Nanobody variants against the copper chaperone CopZ

The target is the bacterial copper chaperone CopZ: MTQEIIQVEGMSCEHCKNAVESALAKLNGVSSAEVNLAKNNVRVEYNDSKANIERMKEAIEDQGYDVK

The starting nanobody, numbered sequentially along its chain, was: QVQLVESGGGVVQPGRSLRLSCAASGSLANLHGMGWYRQAPGKQRELVASIRIRSGRTNYADSVKGRFTISRDNSKNTMYLQMNSLKPEDTAVYYCYAVKKTYDADYGPALYYYWGQGTQVTVSS

Backbone model:
Amino acid sequence: MTQEIIQVEGMSCEHCKNAVESALAKLNGVSSAEVNLAKNNVRVEYNDSKANIERMKEAIEDQGYDVK
Amino acid sequence: QVQLVESGGGVVQPGRSLRLSCAASGSLANLHGMGWYRQAPGKQRELVASIRIRSGRTNYADSVKGRFTISRDNSKNTMYLQMNSLKPEDTAVYYCYAVKKTYDADYGPALYYYWGQGTQVTVSS
Repeated sequence: MTQEIIQVEGMSCEHCKNAVESALAKLNGVSSAEVNLAKNNVRVEYNDSKANIERMKEAIEDQGYDVK
Repeated sequence: QVQLVESGGGVVQPGRSLRLSCAASGSLANLHGMGWYRQAPGKQRELVASIRIRSGRTNYADSVKGRFTISRDNSKNTMYLQMNSLKPEDTAVYYCYAVKKTYDADYGPALYYYWGQGTQVTVSS
């Protein structure tokens, strides 16, 4: 399992947190996603044989958020 | 109110190239992304390629990876799709799209989609 922290702009609310966490949890190979609203990031754990960081960034952007 | 005008479609032989253009005008503030869908006769619309405005991140359908390239000229508000090594299965109407967003402090971003009228690409011998 690989762990990464992705910096995400525009997450200001619990709805934002839920949207991002749900979008990442749907991806094959992602085992957990935990948004930190105070730090504007999400911590992800994933199987790097099945998922990659670029697919996760795309999923976040598909929800309308900007990824750093 | 975003206006999108596609150009560059045509009839070509397999193995040849085409370059599609999508000129955007109107109210272009808060663009989030742009891209191309295509629809072949009797099939559902499928995403071909997309680009995010702020990050520049691109994505491609597996069927076009390595053959098609999406790019954008920020100074002209124009997006391009370079289509190399065209195959008969690439025959479709190609639609440009753009995504604008608005932001609500309680609900986050809301996305709004705008579409061009499409340009025909036909690949046949």

All structures and binding outcomes described here came from computation, and none was measured.

The first variant was R52→K in the binder's CDR2, where the arginine lay against the target's E61 and formed salt bridges with E61 and D62. The swap was predicted to strengthen binding and became the working design. K52 rested against both helix residues but kept only the D62 salt bridge, while the binder's R57 gained contact with the target's E58. Lysine may have fitted this acidic patch more comfortably while preserving the positive charge.

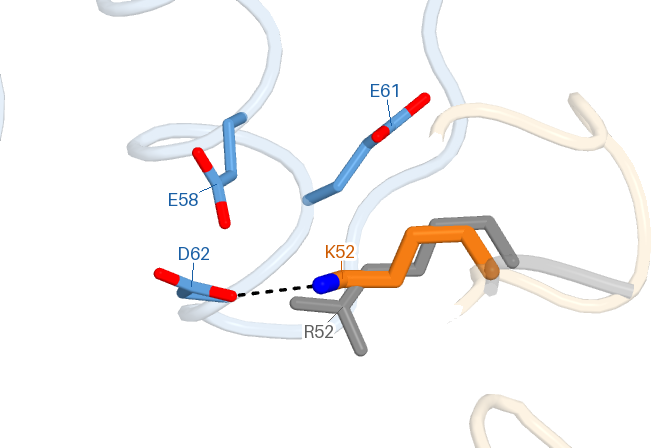
R52→K beside target E58, E61 and D62, with the old side chain in gray, the new one in orange and target residues in blue. Only one of the repeated predictions is pictured each time, with dashes for its possible hydrogen bonds; some don't hold up in repeat predictions, and the text doesn't count them.

In CDR3, Y103→W replaced a tyrosine that sat against the target's G10 and hydrogen-bonded to its backbone and to S12. Predicted binding was about the same, and the swap was not adopted. Tryptophan gave up the hydrogen bonds and lay against target G10 and Y65, so the broader ring may have made up for the missing hydroxyl.

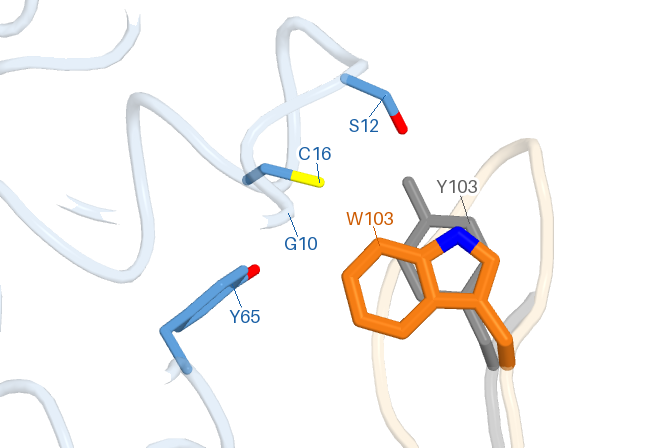
Y103→W with target G10, S12, C16 and Y65.

Y103→A removed that same tyrosine's ring and hydroxyl, which had engaged target G10 and S12. This was expected neither to help nor to hurt, and tyrosine stayed. Alanine made no lasting contact, and the binder's L111 lost touch with target G64. Position 103 apparently contributed less than its contacts suggested.

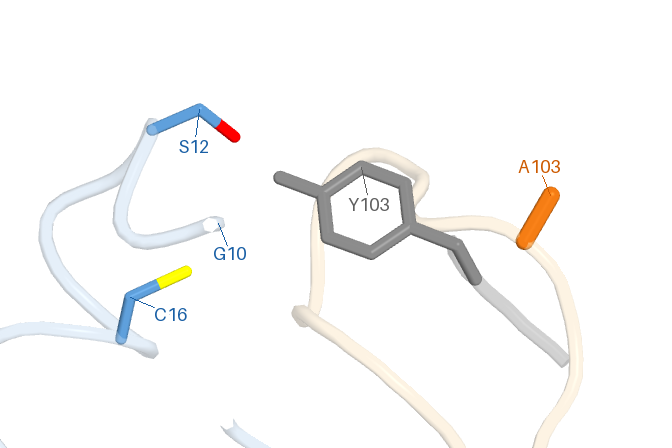
Y103→A with target G10, S12 and C16.

Further along CDR3, Y107→S changed a residue that leaned on the target's helical H15. Predicted binding held level, and the working design stood. Serine only grazed target C13 and H15, which suggested that the ring's contact there was dispensable.

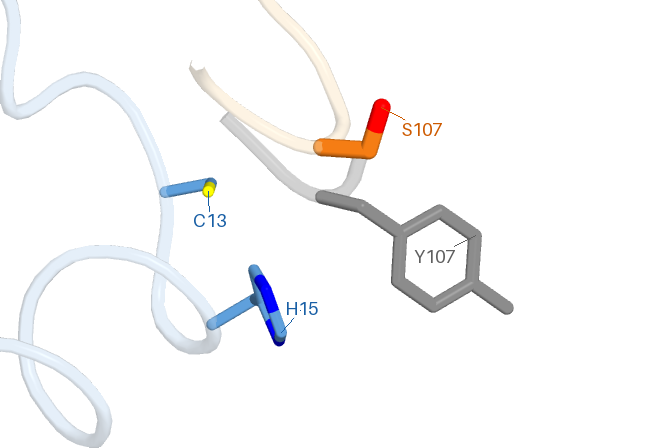
Y107→S with target C13 and H15.

R57→Q altered a CDR2 arginine that formed salt bridges with target E54 and E61 and lay along the target's K57, E58 and E61. The variant was predicted to weaken binding greatly and was dropped. It could not be placed reliably on the target, so its contacts were unknown. Glutamine is polar but neutral, and losing the pairing with the helix's glutamates was a plausible cause.

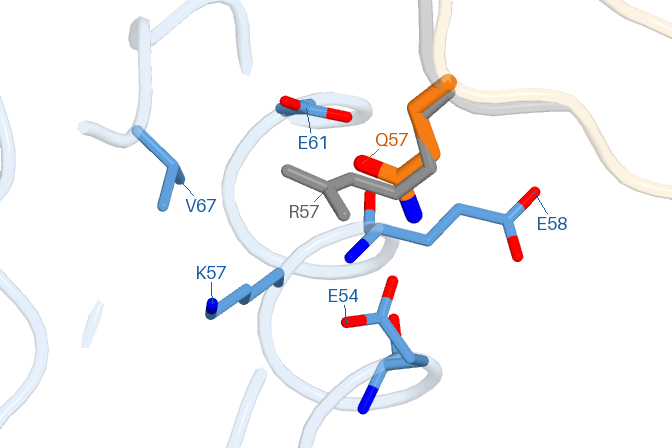
R57→Q laid onto the earlier design's pose, with target E54, K57, E58, E61 and V67.

The CDR3 swap P109→N replaced a proline nestled against the target's loop residues G64 and Y65. It was expected to hurt badly, and proline was retained. Asparagine kept those contacts and added a hydrogen bond to the G64 backbone, but the binder's Y103 lost its bond to target G10, and L111 came away from G64. Similar losses had been harmless in the variants at 103, so the contacts alone did not explain the drop. Proline's rigid ring may have been holding CDR3 in shape.

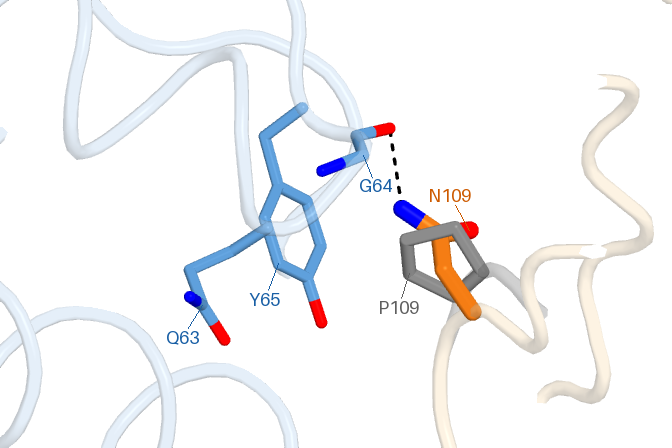
P109→N with target Q63, G64 and Y65.

Nearby, L111→H exchanged a CDR3 leucine that rested on target G64. Binding was predicted to weaken sharply, and the swap was discarded. No dependable complex emerged. Glycine leaves its backbone exposed for close packing, which a nonpolar leucine may suit better than a polar ring. Since Y103→A had lost this contact without penalty, leucine may also have supported the binder's own loop.

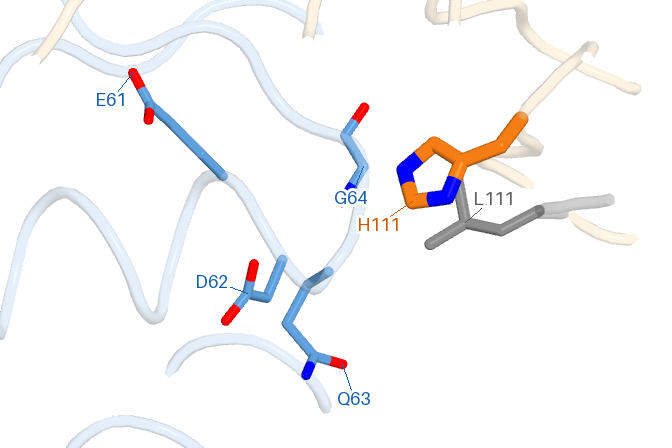
L111→H with target E61, D62, Q63 and G64.

R57→F put an aromatic ring in place of the binder arginine that paired with target E54 and E61. A large loss of binding was predicted, so arginine stayed. The variant's position on the target was uncertain. Phenylalanine offers packing surface but neither charge nor hydrogen bonds, probably a poor trade beside so many carboxylates.

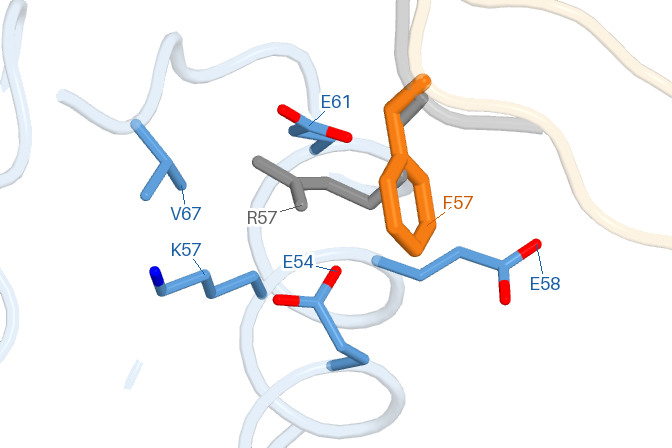
R57→F laid onto the earlier design's pose, with target E54, K57, E58, E61 and V67.

Y107→H gave the binder a smaller, more polar ring where tyrosine met target H15. The prediction showed no real change, and the swap was set aside. Histidine merely brushed target C13, H15 and C16. As with serine, loosening this contact seemed to cost little.

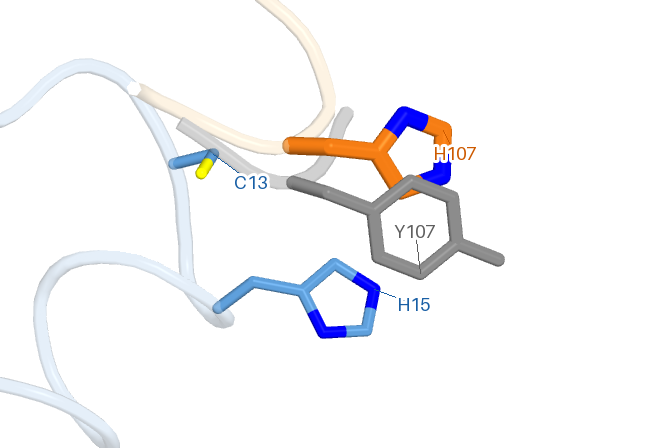
Y107→H with target C13 and H15.

The next variant combined K101→R + Y103→W in CDR3. The lysine had hydrogen-bonded to the target's G64 backbone and formed a salt bridge with D66, while the tyrosine engaged G10 and S12. The pair was expected to help, and both swaps entered the working design. R101 kept the lysine's interactions and also packed against G64, and W103 again lay on G10 and Y65. Because Y103→W alone had been neutral, the gain probably came from arginine, whose flat guanidinium group can lie along a backbone while pairing with a carboxylate. Whether it needed the tryptophan alongside was not tested.

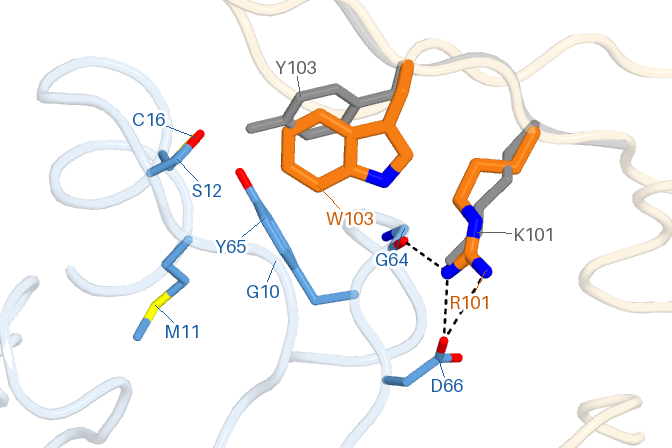
K101→R + Y103→W with target G10, M11, S12, C16, G64, Y65 and D66.

R57→K kept the positive charge at the binder position that bridged target E54 and E61. It was predicted to weaken binding severely and was not kept. The modelling gave no trustworthy arrangement of the two proteins. Charge alone was evidently insufficient. Taken with glutamine and phenylalanine, this suggested a need for arginine's reach and its broad, forked head, which can engage neighbouring carboxylates together.

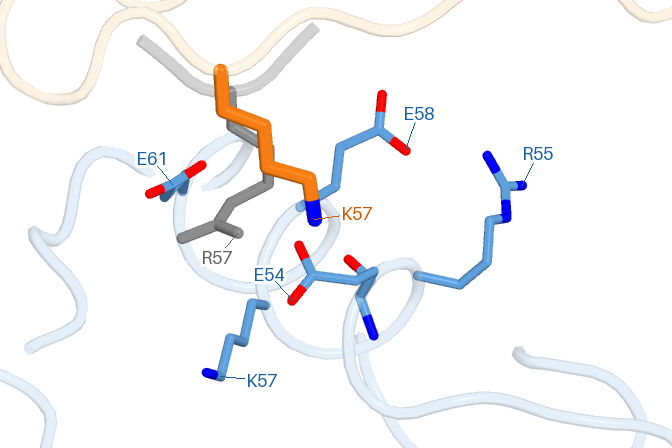
Binder R57→K laid onto the earlier design's pose, with target E54, R55, K57, E58 and E61.

Also in CDR2, R54→Y replaced an arginine that, in the working design, formed a salt bridge with target D66. This swap was predicted to strengthen binding and was carried forward. Tyrosine hydrogen-bonded to target E9 and spread across E9, D66, V67 and K68. The binder's R57 gained a hydrogen bond to the K68 backbone, although it also sat close to the like charge of the target's K57. A broad ring with a polar tip seemed to suit these loop residues better than a charge pairing did.

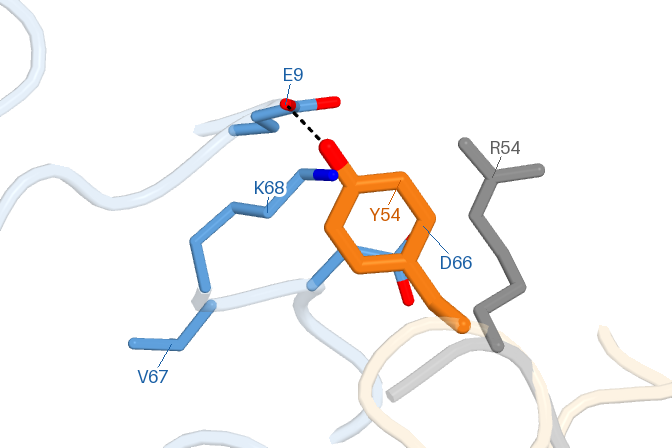
Binder R54→Y with target E9, D66, V67 and K68.

D106→Y changed a CDR3 aspartate that only skimmed target C13 and H15. It left predicted binding essentially unchanged and was not taken up. Tyrosine settled against H15, but as at position 107, contact with that histidine appeared to be worth little.

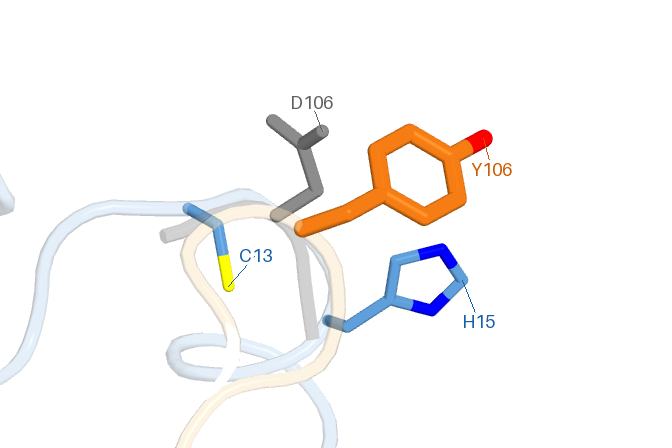
D106→Y with target C13 and H15.

R101→W + A105→I placed bulky, uncharged side chains in CDR3. The arginine had held target G64 and D66, whereas the alanine scarcely reached S12 and C13. Together the swaps were expected to hurt a great deal, and neither was kept. No reliable binding mode was found. Losing the D66 salt bridge was a plausible cause, but neither swap was tested alone, so crowding by isoleucine could not be excluded.

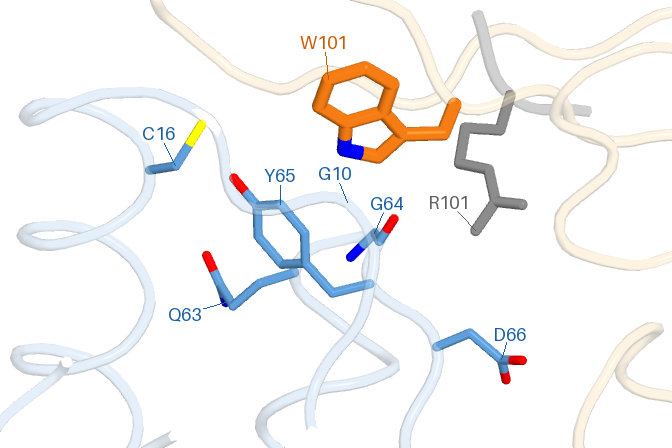
R101→W with target G10, C16, Q63, G64, Y65 and D66.

A105→P altered only the binder alanine at the fringe of target S12 and C13. The predicted effect was negligible, and alanine remained. Proline made the same glancing contacts, suggesting that the loop tolerated a backbone restraint here without gaining from it.

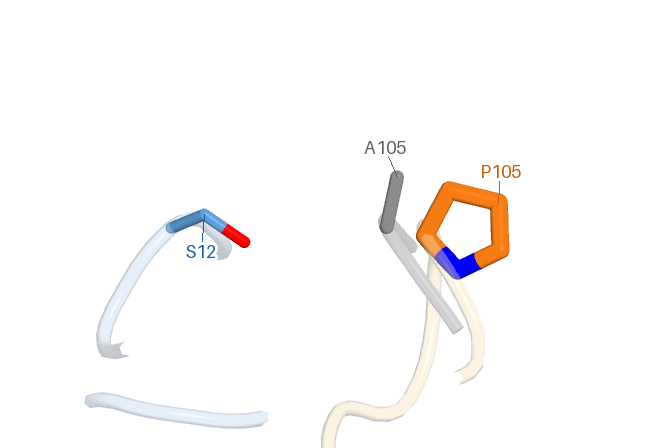
A105→P with target S12.

Y54→L replaced the binder tyrosine that hydrogen-bonded to target E9 and covered E9, D66, V67 and K68. Much weaker binding was predicted, and the working design kept tyrosine. Leucine touched only D66, and the binder's R57 lost its bond to the K68 backbone. Hydrophobic bulk apparently could not substitute for the ring's reach and hydroxyl.

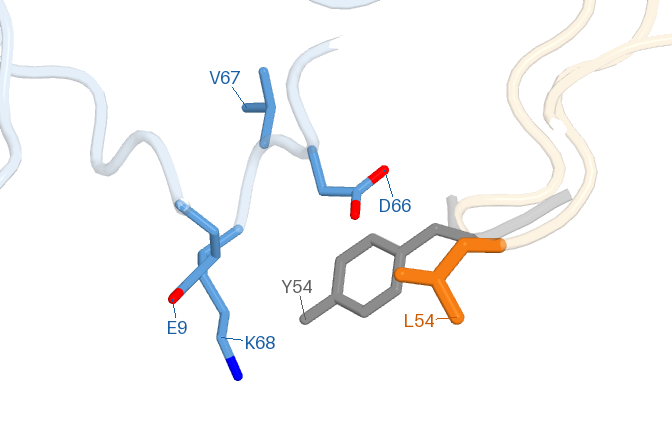
Binder Y54→L with target E9, D66, V67 and K68.

L111→T put a shorter, polar side chain where the binder's leucine met target G64. It was expected to hurt substantially and was dropped. The complex could not be modelled with confidence. With both a larger and a smaller polar replacement faring poorly, leucine's shape and nonpolar character probably mattered, whether against the target or within CDR3.

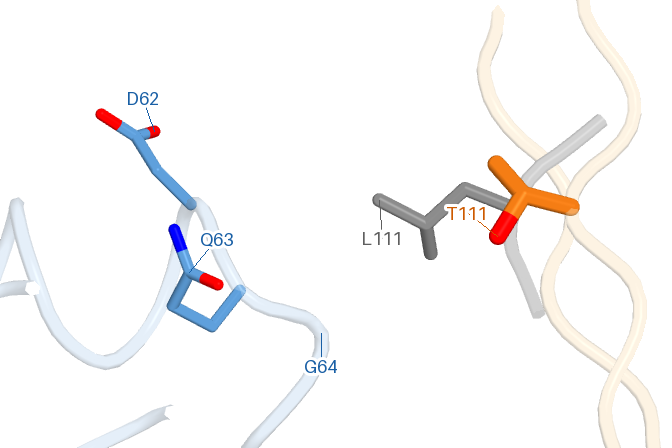
L111→T laid onto the earlier design's pose, with target D62, Q63 and G64.

Y54→T + D106→Y changed both the CDR2 tyrosine spanning target E9, D66, V67 and K68 and the CDR3 aspartate at the edge of C13 and H15. The combination was predicted to weaken binding and was not adopted. T54 reached only D66, the binder's R57 again lost its bond to K68, and Y106 just grazed C13 and H15. Since D106→Y alone had been neutral, the loss probably came from threonine, whose hydroxyl sits on a much shorter side chain. The contacts did not show why this variant suffered less than Y54→L.

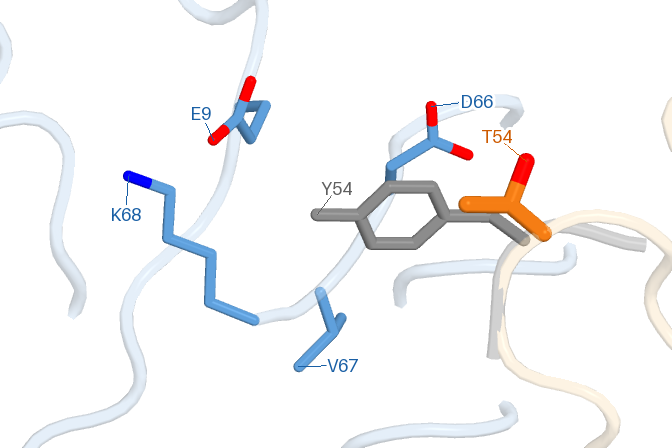
Y54→T from this variant, with target E9, D66, V67 and K68.

The best design overall carried R52→K + R54→Y + K101→R + Y103→W. It was predicted to bind far more strongly than the starting nanobody, and its interface was modelled with confidence. Its sequence was: QVQLVESGGGVVQPGRSLRLSCAASGSLANLHGMGWYRQAPGKQRELVASIKIYSGRTNYADSVKGRFTISRDNSKNTMYLQMNSLKPEDTAVYYCYAVKRTWDADYGPALYYYWGQGTQVTVSS

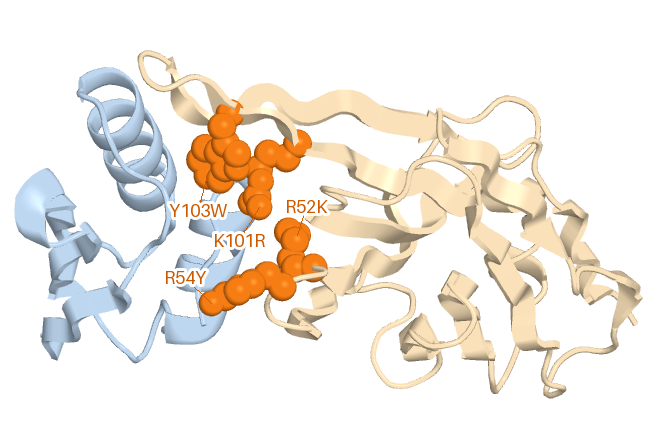
The whole final complex, with the target in pale blue, the binder in pale orange and the side chains that differ from the start as orange spheres.

On this target, the predictions favored a binder that met the acidic helix from E54 to D62 with particular positive side chains. That meant arginine at binder position 57, facing target E54 and E61, and lysine at 52, facing D62. The binder's H32, S55 and N59 added hydrogen bonds to target E61 or E58 but were never varied. On the target's loops, the predictions favored tyrosine at binder position 54 to span E9 and D66 to K68, arginine at 101 to engage G64 and D66, and rigid proline at 109 and nonpolar leucine at 111 around G64.

They argued against replacing the binder's R57, even with lysine, against shorter non-aromatic residues at 54, against polar substitutes at 109 or 111, and against combining tryptophan at 101 with isoleucine at 105. Binder positions 103 and 105 to 107, near the target's G10 to C16 stretch, tolerated the single swaps tried, but added contact there brought no predicted gain by itself.